User: The target is nicotinamide-nucleotide amidase, or possibly one domain of it, and the binder is a 68-residue minibinder.

Target sequence: MPDDTDGGIEARVGETLRETDATVAVAESCTGGLIGSLLTDVPGSSDYFDRSVVTYSYDAKRDLLAVDRETLDEAGAVSESVARQMARGVRDTADTTWGVATTGVAGPSGGTAETPVGTAYVGVAYAAPWGTGDSSTWVERYEFDGDRTTVKDEIARQALSDLRDAVQRRA

Starting binder: FRNREYRELINRRIAELRKYASPSEDELTRIYVKFRKMADAGASLAEIERAYEPFKEMLRRRDEERRR

In silico complex, binder last:
């Protein structure tokens, strides 16, 4: 575990993506571009990393990721259903094997009783070969402690960890 | 995407595919985004119609296989 920190989750996920000939696109909200920054720190990441899009407003999520307005209105941006649609949307827009999405409340304000500061949803979407019916999307909810910068970093690294776990399970 | 006519065609075709038993929402979303990208890239209504038919046949065959 300690040597994973030195190599970084971003390098380890990149190895796994390369070994499986898979590609990934990322949809960020509260992480602000941190996931894309971590991935691009890895030399050669253009082999598997297509894009990260930061979609902060409802209109950006709708326009760039095909997130439903009704879902945003009913569930709010920090929700399982929006994270699911963001992950699927970026995967499909970029035509990648994997899509990863983050949406959450980094703080110091903006929390509610149901989504307190530090809450984040991470979505991971897989595109199976056409005709198999095996495409799927998973969403996990997390609550992180710390100030805004710490929470954003934890979300970004958790999203990469979730992606690596998902890619390994299908390998 | 482009305009109302394209949105109406794409939504109608996705609604027709949803009538099959086997497709998940994930699969339908992938098809929807494919048609949206085609429209944004300048494909005609006729080209989108032609792209629709293989998906209809794929789902028809898969539903038939699952009934056996």
């Amino acid at each position: 575990m300690p040597d994973d920190t030195d190599g970084g989750i971003e390098a380890r996920v990149g190895e796994t993506l390369r070994e499986t000939d898979a590609t990934v696109a990322v949809a960020e909200s509260c992480t602000g571009g941190l996931i894309g920054s971590l991935l691009t720190d890895v030399p050669g990441s253009s082999d598997y990393f297509d894009r990260s899009v930061v979609t902060y407003s409802y209109d950006a999520k709708r326009d760039l990721l095909a997130v439903d307005r009704e879902t945003l209105d009913e569930a709010g941006a920090v929700s399982e259903s929006v994270a699911r649609q963001m992950a699927r949307g970026v995967r499909d827009t970029a035509d990648t094997t994997w899509g990863v999405a983050t949406t959450g409340v980094a703080g110091p304000s903006g929390g509610t009783a149901e989504t307190p500061v530090g809450t984040a949803y991470v979505g991971v979407a897989y595109a199976a070969p056409w005709g198999t019916g095996d495409s799927s999307t998973w969403v996990e909810r997390y609550e992180f402690d710390g100030d805004r910068t710490t929470v954003k970093d934890e979300i970004a690294r958790q999203a990469l960890s979730d992606l690596r776990d998902a890619v390994q399970r299908r390998a | 995407f482009r305009n109302r006519e394209y949105r109406e065609l794409i939504n109608r075709r996705i609604a027709e595919l949803r009538k099959y038993a086997s497709p998940s929402e994930d699969e339908l979303t992938r098809i929807y985004v494919k048609f949206r990208k085609m429209a944004d890239a300048g494909a005609s209504l006729a080209e989108i119609e032609r792209a629709y038919e293989p998906f209809k046949e794929m789902l028809r065959r898969r539903d038939e296989e699952r009934r056996r």

Where does the binder sit?

Advisor: It covers the target's helical stretch from R88 to T93 and a neighboring strand-and-loop region from Y126 to T137, including W130. The binder's second helix makes most of the contacts, with help from its third. All structures and effects on binding here are computed estimates, untested by experiment. Each variant is compared with the template, the best design up to that point.

User: What does E27D do?

Advisor: It gives a better predicted binder and becomes the template. On helix 2, E27 only grazes target G131 and G133, and the shorter aspartate grazes W130, G133 and S135. Binder R30 and R36 gain backbone hydrogen bonds with target D92 and R62, respectively, so the benefit may be indirect.

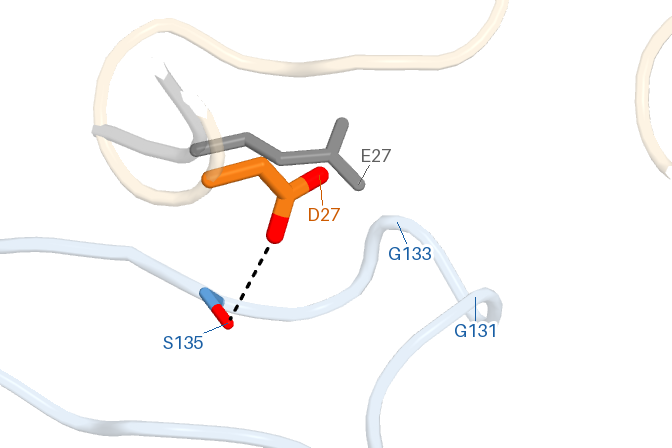
E27D near target G131, G133 and S135, with the old side chain gray, the new one orange and target residues blue. Only one of the repeated predictions is pictured each time, with dashes for its possible hydrogen bonds; some don't hold up in repeat predictions, and the text doesn't count them.

User: And D26N/I31F?

Advisor: This variant is predicted to bind far worse, with no reliable pose. In the template's helix 2, D26 forms salt bridges with target R88 and R91 and hydrogen-bonds to T137, while I31 rests on W130. Asparagine removes the charge and phenylalanine adds bulk; either could be responsible.

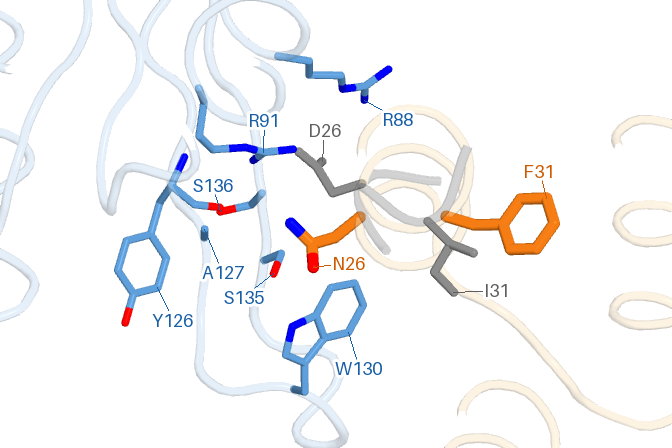
D26N/I31F laid onto the template's pose, near target R88, R91 and W130.

User: What about E5R/S24T?

Advisor: The pair is predicted to be neutral, so the template stays. Position 5, on helix 1, has no lasting target contact with either residue. Loop residue S24 only brushes target S135, and threonine loses that touch.

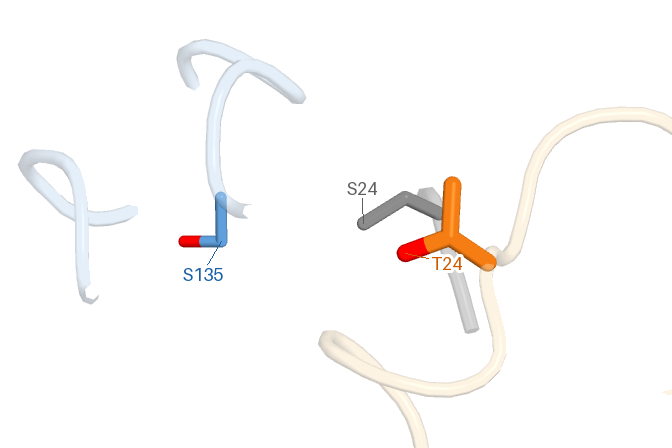
S24T beside target S135.

User: How does R30M/F55P fare?

Advisor: It is a poorer predicted binder, and its placement is uncertain. R30, on helix 2, lies against target R91, D92, A127 and W130 and hydrogen-bonds to S135 and the A128 backbone. Methionine lacks that polar tip. Proline removes the F55 ring from target W130 and may also distort helix 3.

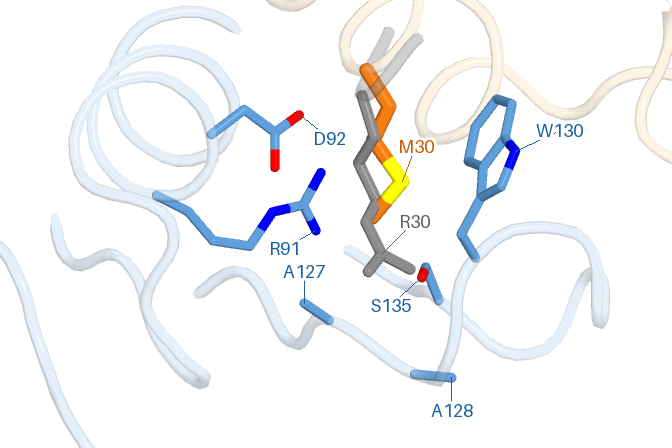
R30M among target R91, D92, A128, W130 and S135.

User: What happens with E25Y/D27E?

Advisor: The modelled interaction gets much weaker, and no dependable pose emerges. Both helix 2 residues make only light contact in the template, E25 with target R88. Since the starting design docks with E27, the bulky tyrosine is a suspect, though it is not tested alone.

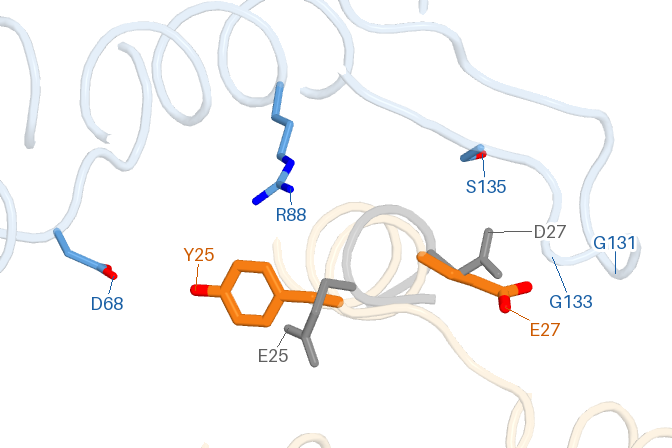
E25Y/D27E near target R88, G133 and S135.

User: And D26Y/R30K?

Advisor: This is computed to be unfavorable, with no trustworthy pose. Tyrosine cannot form D26's salt bridges to the target arginines. Lysine keeps R30's charge but lacks its flat, branched hydrogen-bonding tip. Their separate effects are unresolved.

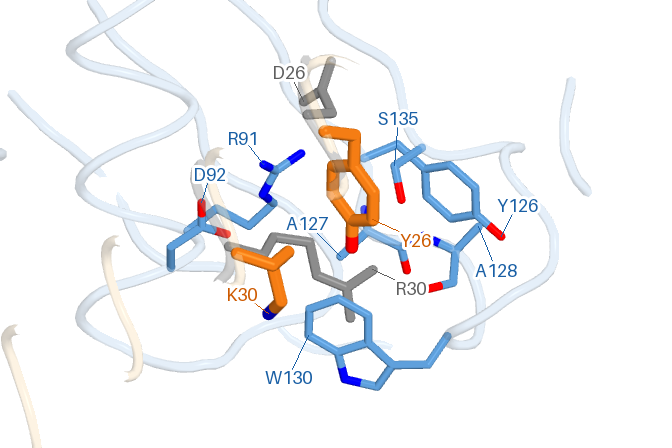
D26Y/R30K laid onto the template's pose, near target R91, D92, W130 and S135.

User: What does M58L change?

Advisor: Predicted binding stays about the same. M58, on helix 3, lies against target W130 and G131, whereas leucine just brushes W130. A new hydrogen bond from binder S24 to the target's S135 backbone may compensate. The template keeps methionine.

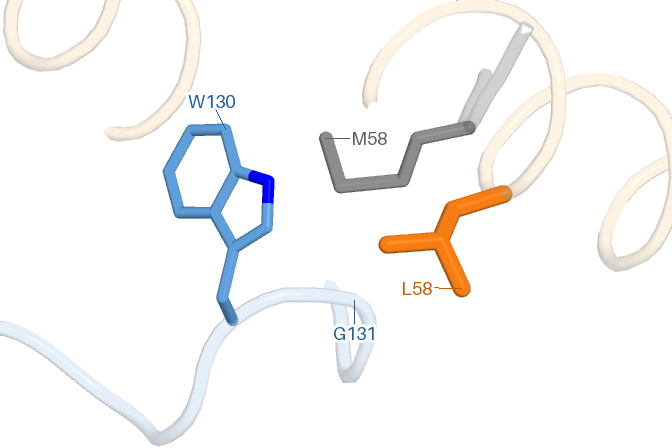
M58L beside target W130 and G131.

User: What about V33L/K37E?

Advisor: The pair is predicted to be strongly deleterious, leaving no credible pose. On helix 2, V33 sits against target D92 and T93, and K37 hydrogen-bonds to the T93 backbone. Glutamate cannot donate that bond and brings negative charge near target D92, a plausible cause, although leucine may contribute.

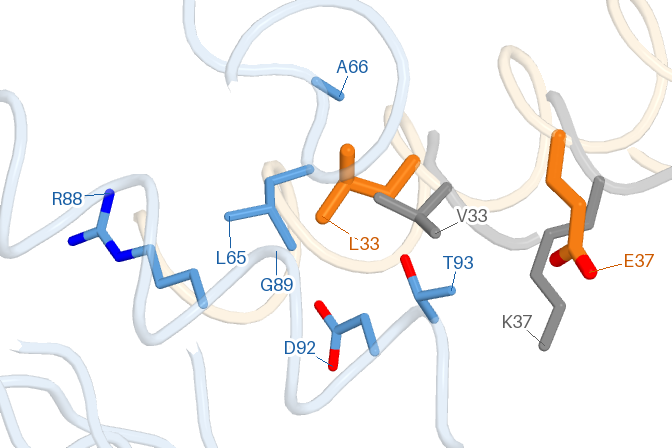
V33L/K37E near target A66, D92 and T93.

User: And E25H?

Advisor: It is predicted to be neutral and is not kept. Histidine skims target R88 just as glutamate does, while small gains and losses elsewhere appear to cancel. Position 25 evidently does not need a negative charge.

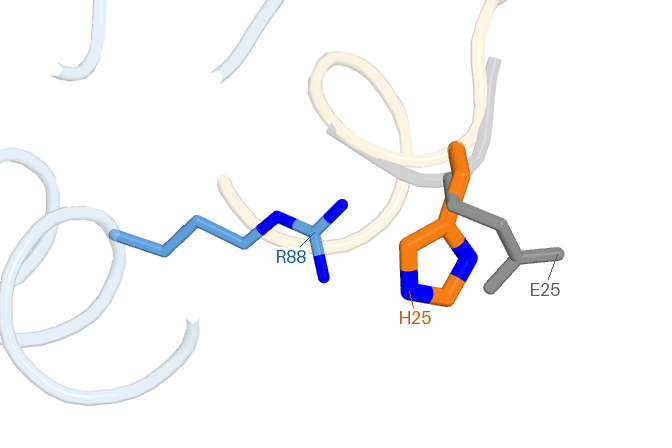
E25H beside target R88.

User: How does R36W/K37E come out?

Advisor: It is a much poorer predicted binder, without a settled pose. R36, on helix 2, hydrogen-bonds to the backbone of target R62 and D63 and leans on A66. Tryptophan is unlikely to reproduce those bonds, and K37's bond is given up too. Both variants containing K37E fare badly, but neither isolates it.

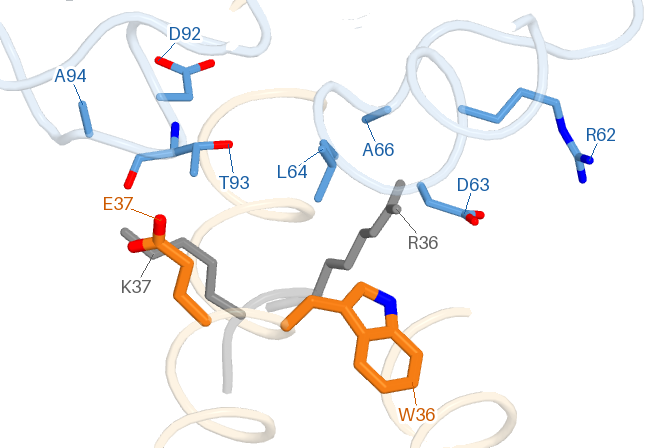
R36W/K37E near target R62, D63, A66 and T93.

User: What does D26E do alone?

Advisor: It is predicted to bind worse, and the pose becomes unreliable. Glutamate keeps the charge but is one carbon longer. This suggests that the site formed by target R88, R91 and T137 needs a carboxylate at aspartate's particular reach.

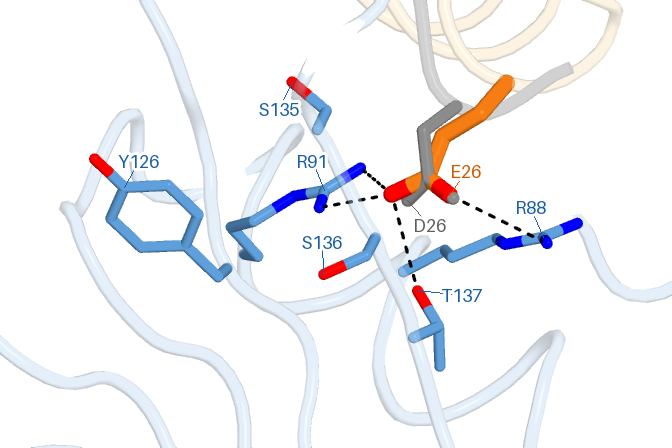
D26E among target R88, R91, S135 and T137.

User: And S22D/E25D?

Advisor: The modelled interaction is essentially unchanged, as is the template. Loop position 22 has no steady contact before or after, and shortening E25 removes only a glancing touch on target R88.

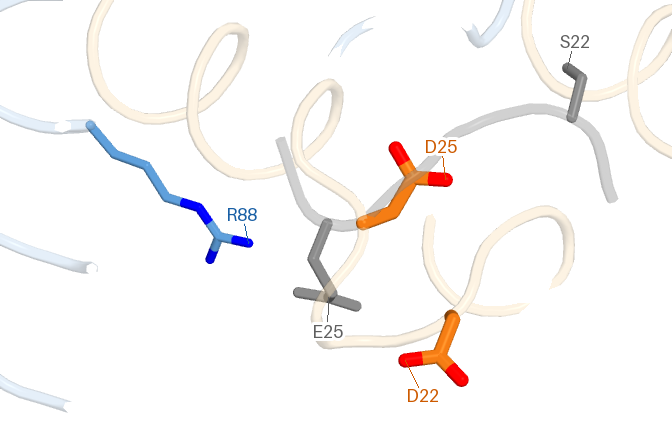
S22D/E25D, with target R88 shown.

User: What about T29H?

Advisor: This is computed to be strongly favorable and becomes the template. T29, on helix 2, rests only on target R88. Histidine keeps that contact, extends onto D92 and hydrogen-bonds to it. Its ring probably suits this spot because it offers both a flat packing surface and a donor for the carboxylate.

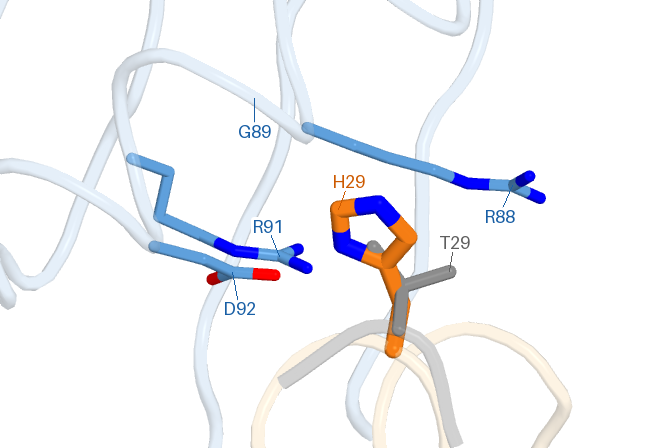
T29H near target R88, R91 and D92.

User: What follows from P54G/R62Q?

Advisor: The modelled interaction gets stronger, and both mutations join the template. On helix 3, binder R62 contacts target G131 and bonds to its backbone. Glutamine lies along G131 and T132 and bonds to the G133 backbone instead, a sensible use of an amide beside a glycine-rich loop. Position 54 has no steady contact either way, but removing proline may relax the helix, so the credit cannot be divided.

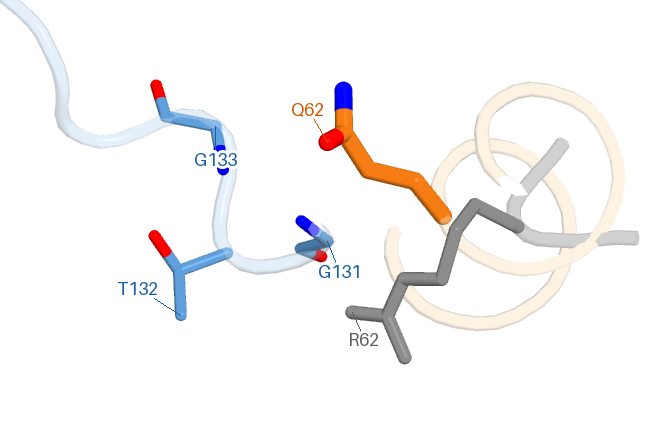
Binder R62Q beside target G131, T132 and G133.

User: How does R30L do?

Advisor: It is predicted to bind far worse. Leucine still touches target D92 and W130 and keeps the backbone hydrogen bond with D92. However, it loses the packing on R91 and A127 and the bonds to A128 and S135, which suggests that hydrophobic contact is not enough here.

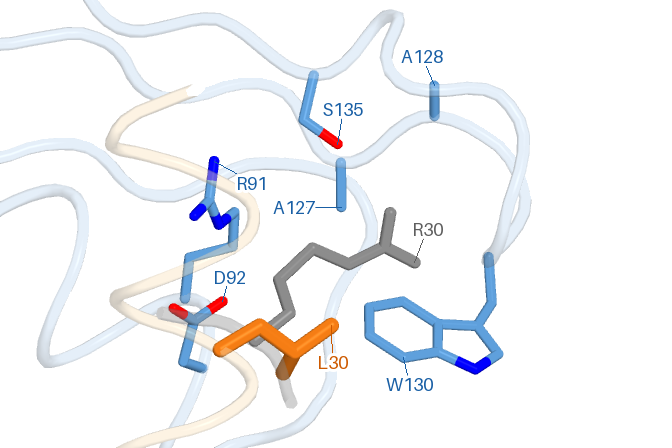
R30L among target R91, D92, A128, W130 and S135.

User: And R30F?

Advisor: It too is computed to be strongly unfavorable. The ring keeps the same contacts as leucine and misses the same hydrogen bonds. Even with target W130 alongside, an aromatic group apparently cannot replace arginine's reach and polar tip.

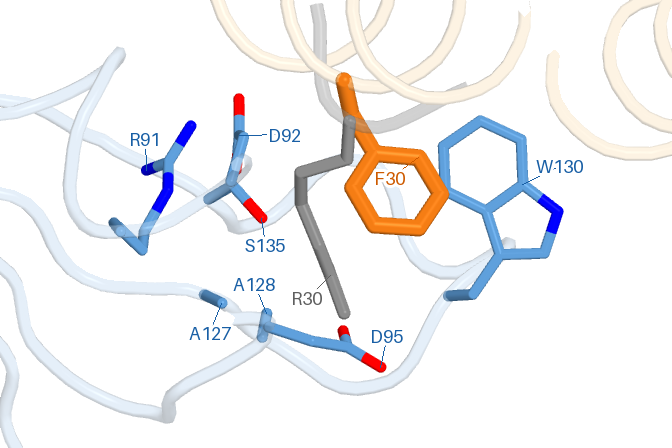
R30F among target R91, D92, A128, W130 and S135.

User: What about V33F/K37R?

Advisor: The pair is predicted to be beneficial and forms the new template. V33 touches only target D92 in the preceding template, while phenylalanine spans A66, D92 and T93. Arginine trades K37's bond to the T93 backbone for one to the D92 backbone and adds a salt bridge with target D95. Broader packing and charge pairing could both help.

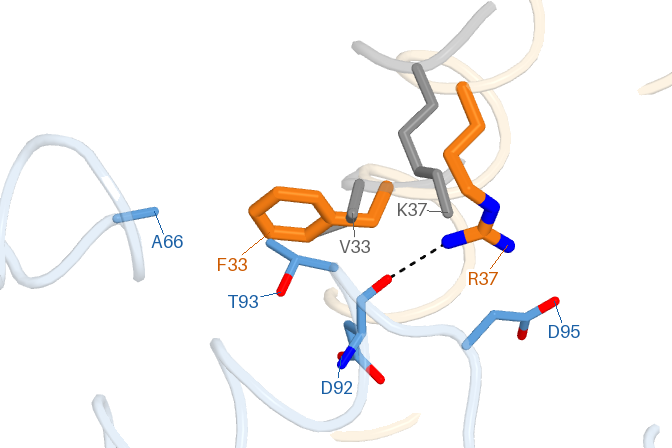
V33F/K37R near target A66, D92, T93 and D95.

User: And R66H?

Advisor: Predicted binding hardly changes, so arginine stays. Binder R66, on helix 3, hydrogen-bonds to the backbone of target T132 and G133, whereas histidine only grazes T132. Those bonds near the binder's end seem to add little.

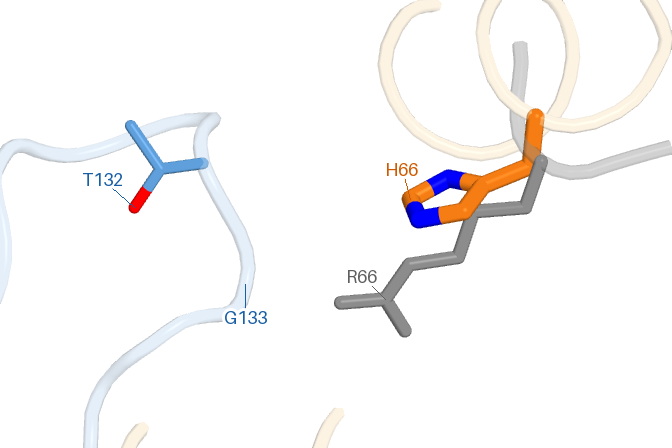
Binder R66H beside target T132 and G133.

User: Which design is best overall?

Advisor: The one carrying E27D/T29H/V33F/K37R/P54G/R62Q. It is predicted to bind far better than the starting design, and its interface is modelled with confidence.

Final binder: FRNREYRELINRRIAELRKYASPSEDDLHRIYFKFRRMADAGASLAEIERAYEGFKEMLRRQDEERRR

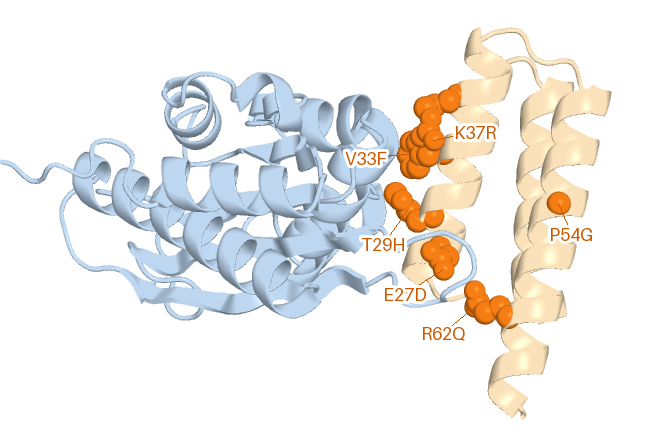
The final complex, with the target pale blue, the binder pale orange and the side chains that differ from the start as orange spheres.

User: What does this target want from a binder?

Advisor: The predictions favor an interface centered on helix 2. Binder position 26 needs aspartate to pair with target R88 and R91. Position 30 needs arginine to lie against W130 and reach A128 and S135. Histidine at 29, bonding to target D92, brings the largest gain from a single mutation, and aspartate is preferred to glutamate at 27.

Two further changes are favored as pairs. One is an aromatic ring at 33 with arginine at 37, covering target T93 and reaching D95. The other is glutamine at 62, along the target's G131 to G133 loop, with glycine at 54. The hydrophobic binder residues I31, F55 and M58 surround target W130, though leucine serves about equally at 58.

The predictions argue against lengthening D26 or making position 30 hydrophobic. Less certainly, since these mutations come only in pairs, they discourage neutralizing D26 or placing glutamate at 37, tyrosine at 25 or proline at 55. The other substitutions at peripheral binder positions 5, 22, 24, 25 and 66 make little predicted difference.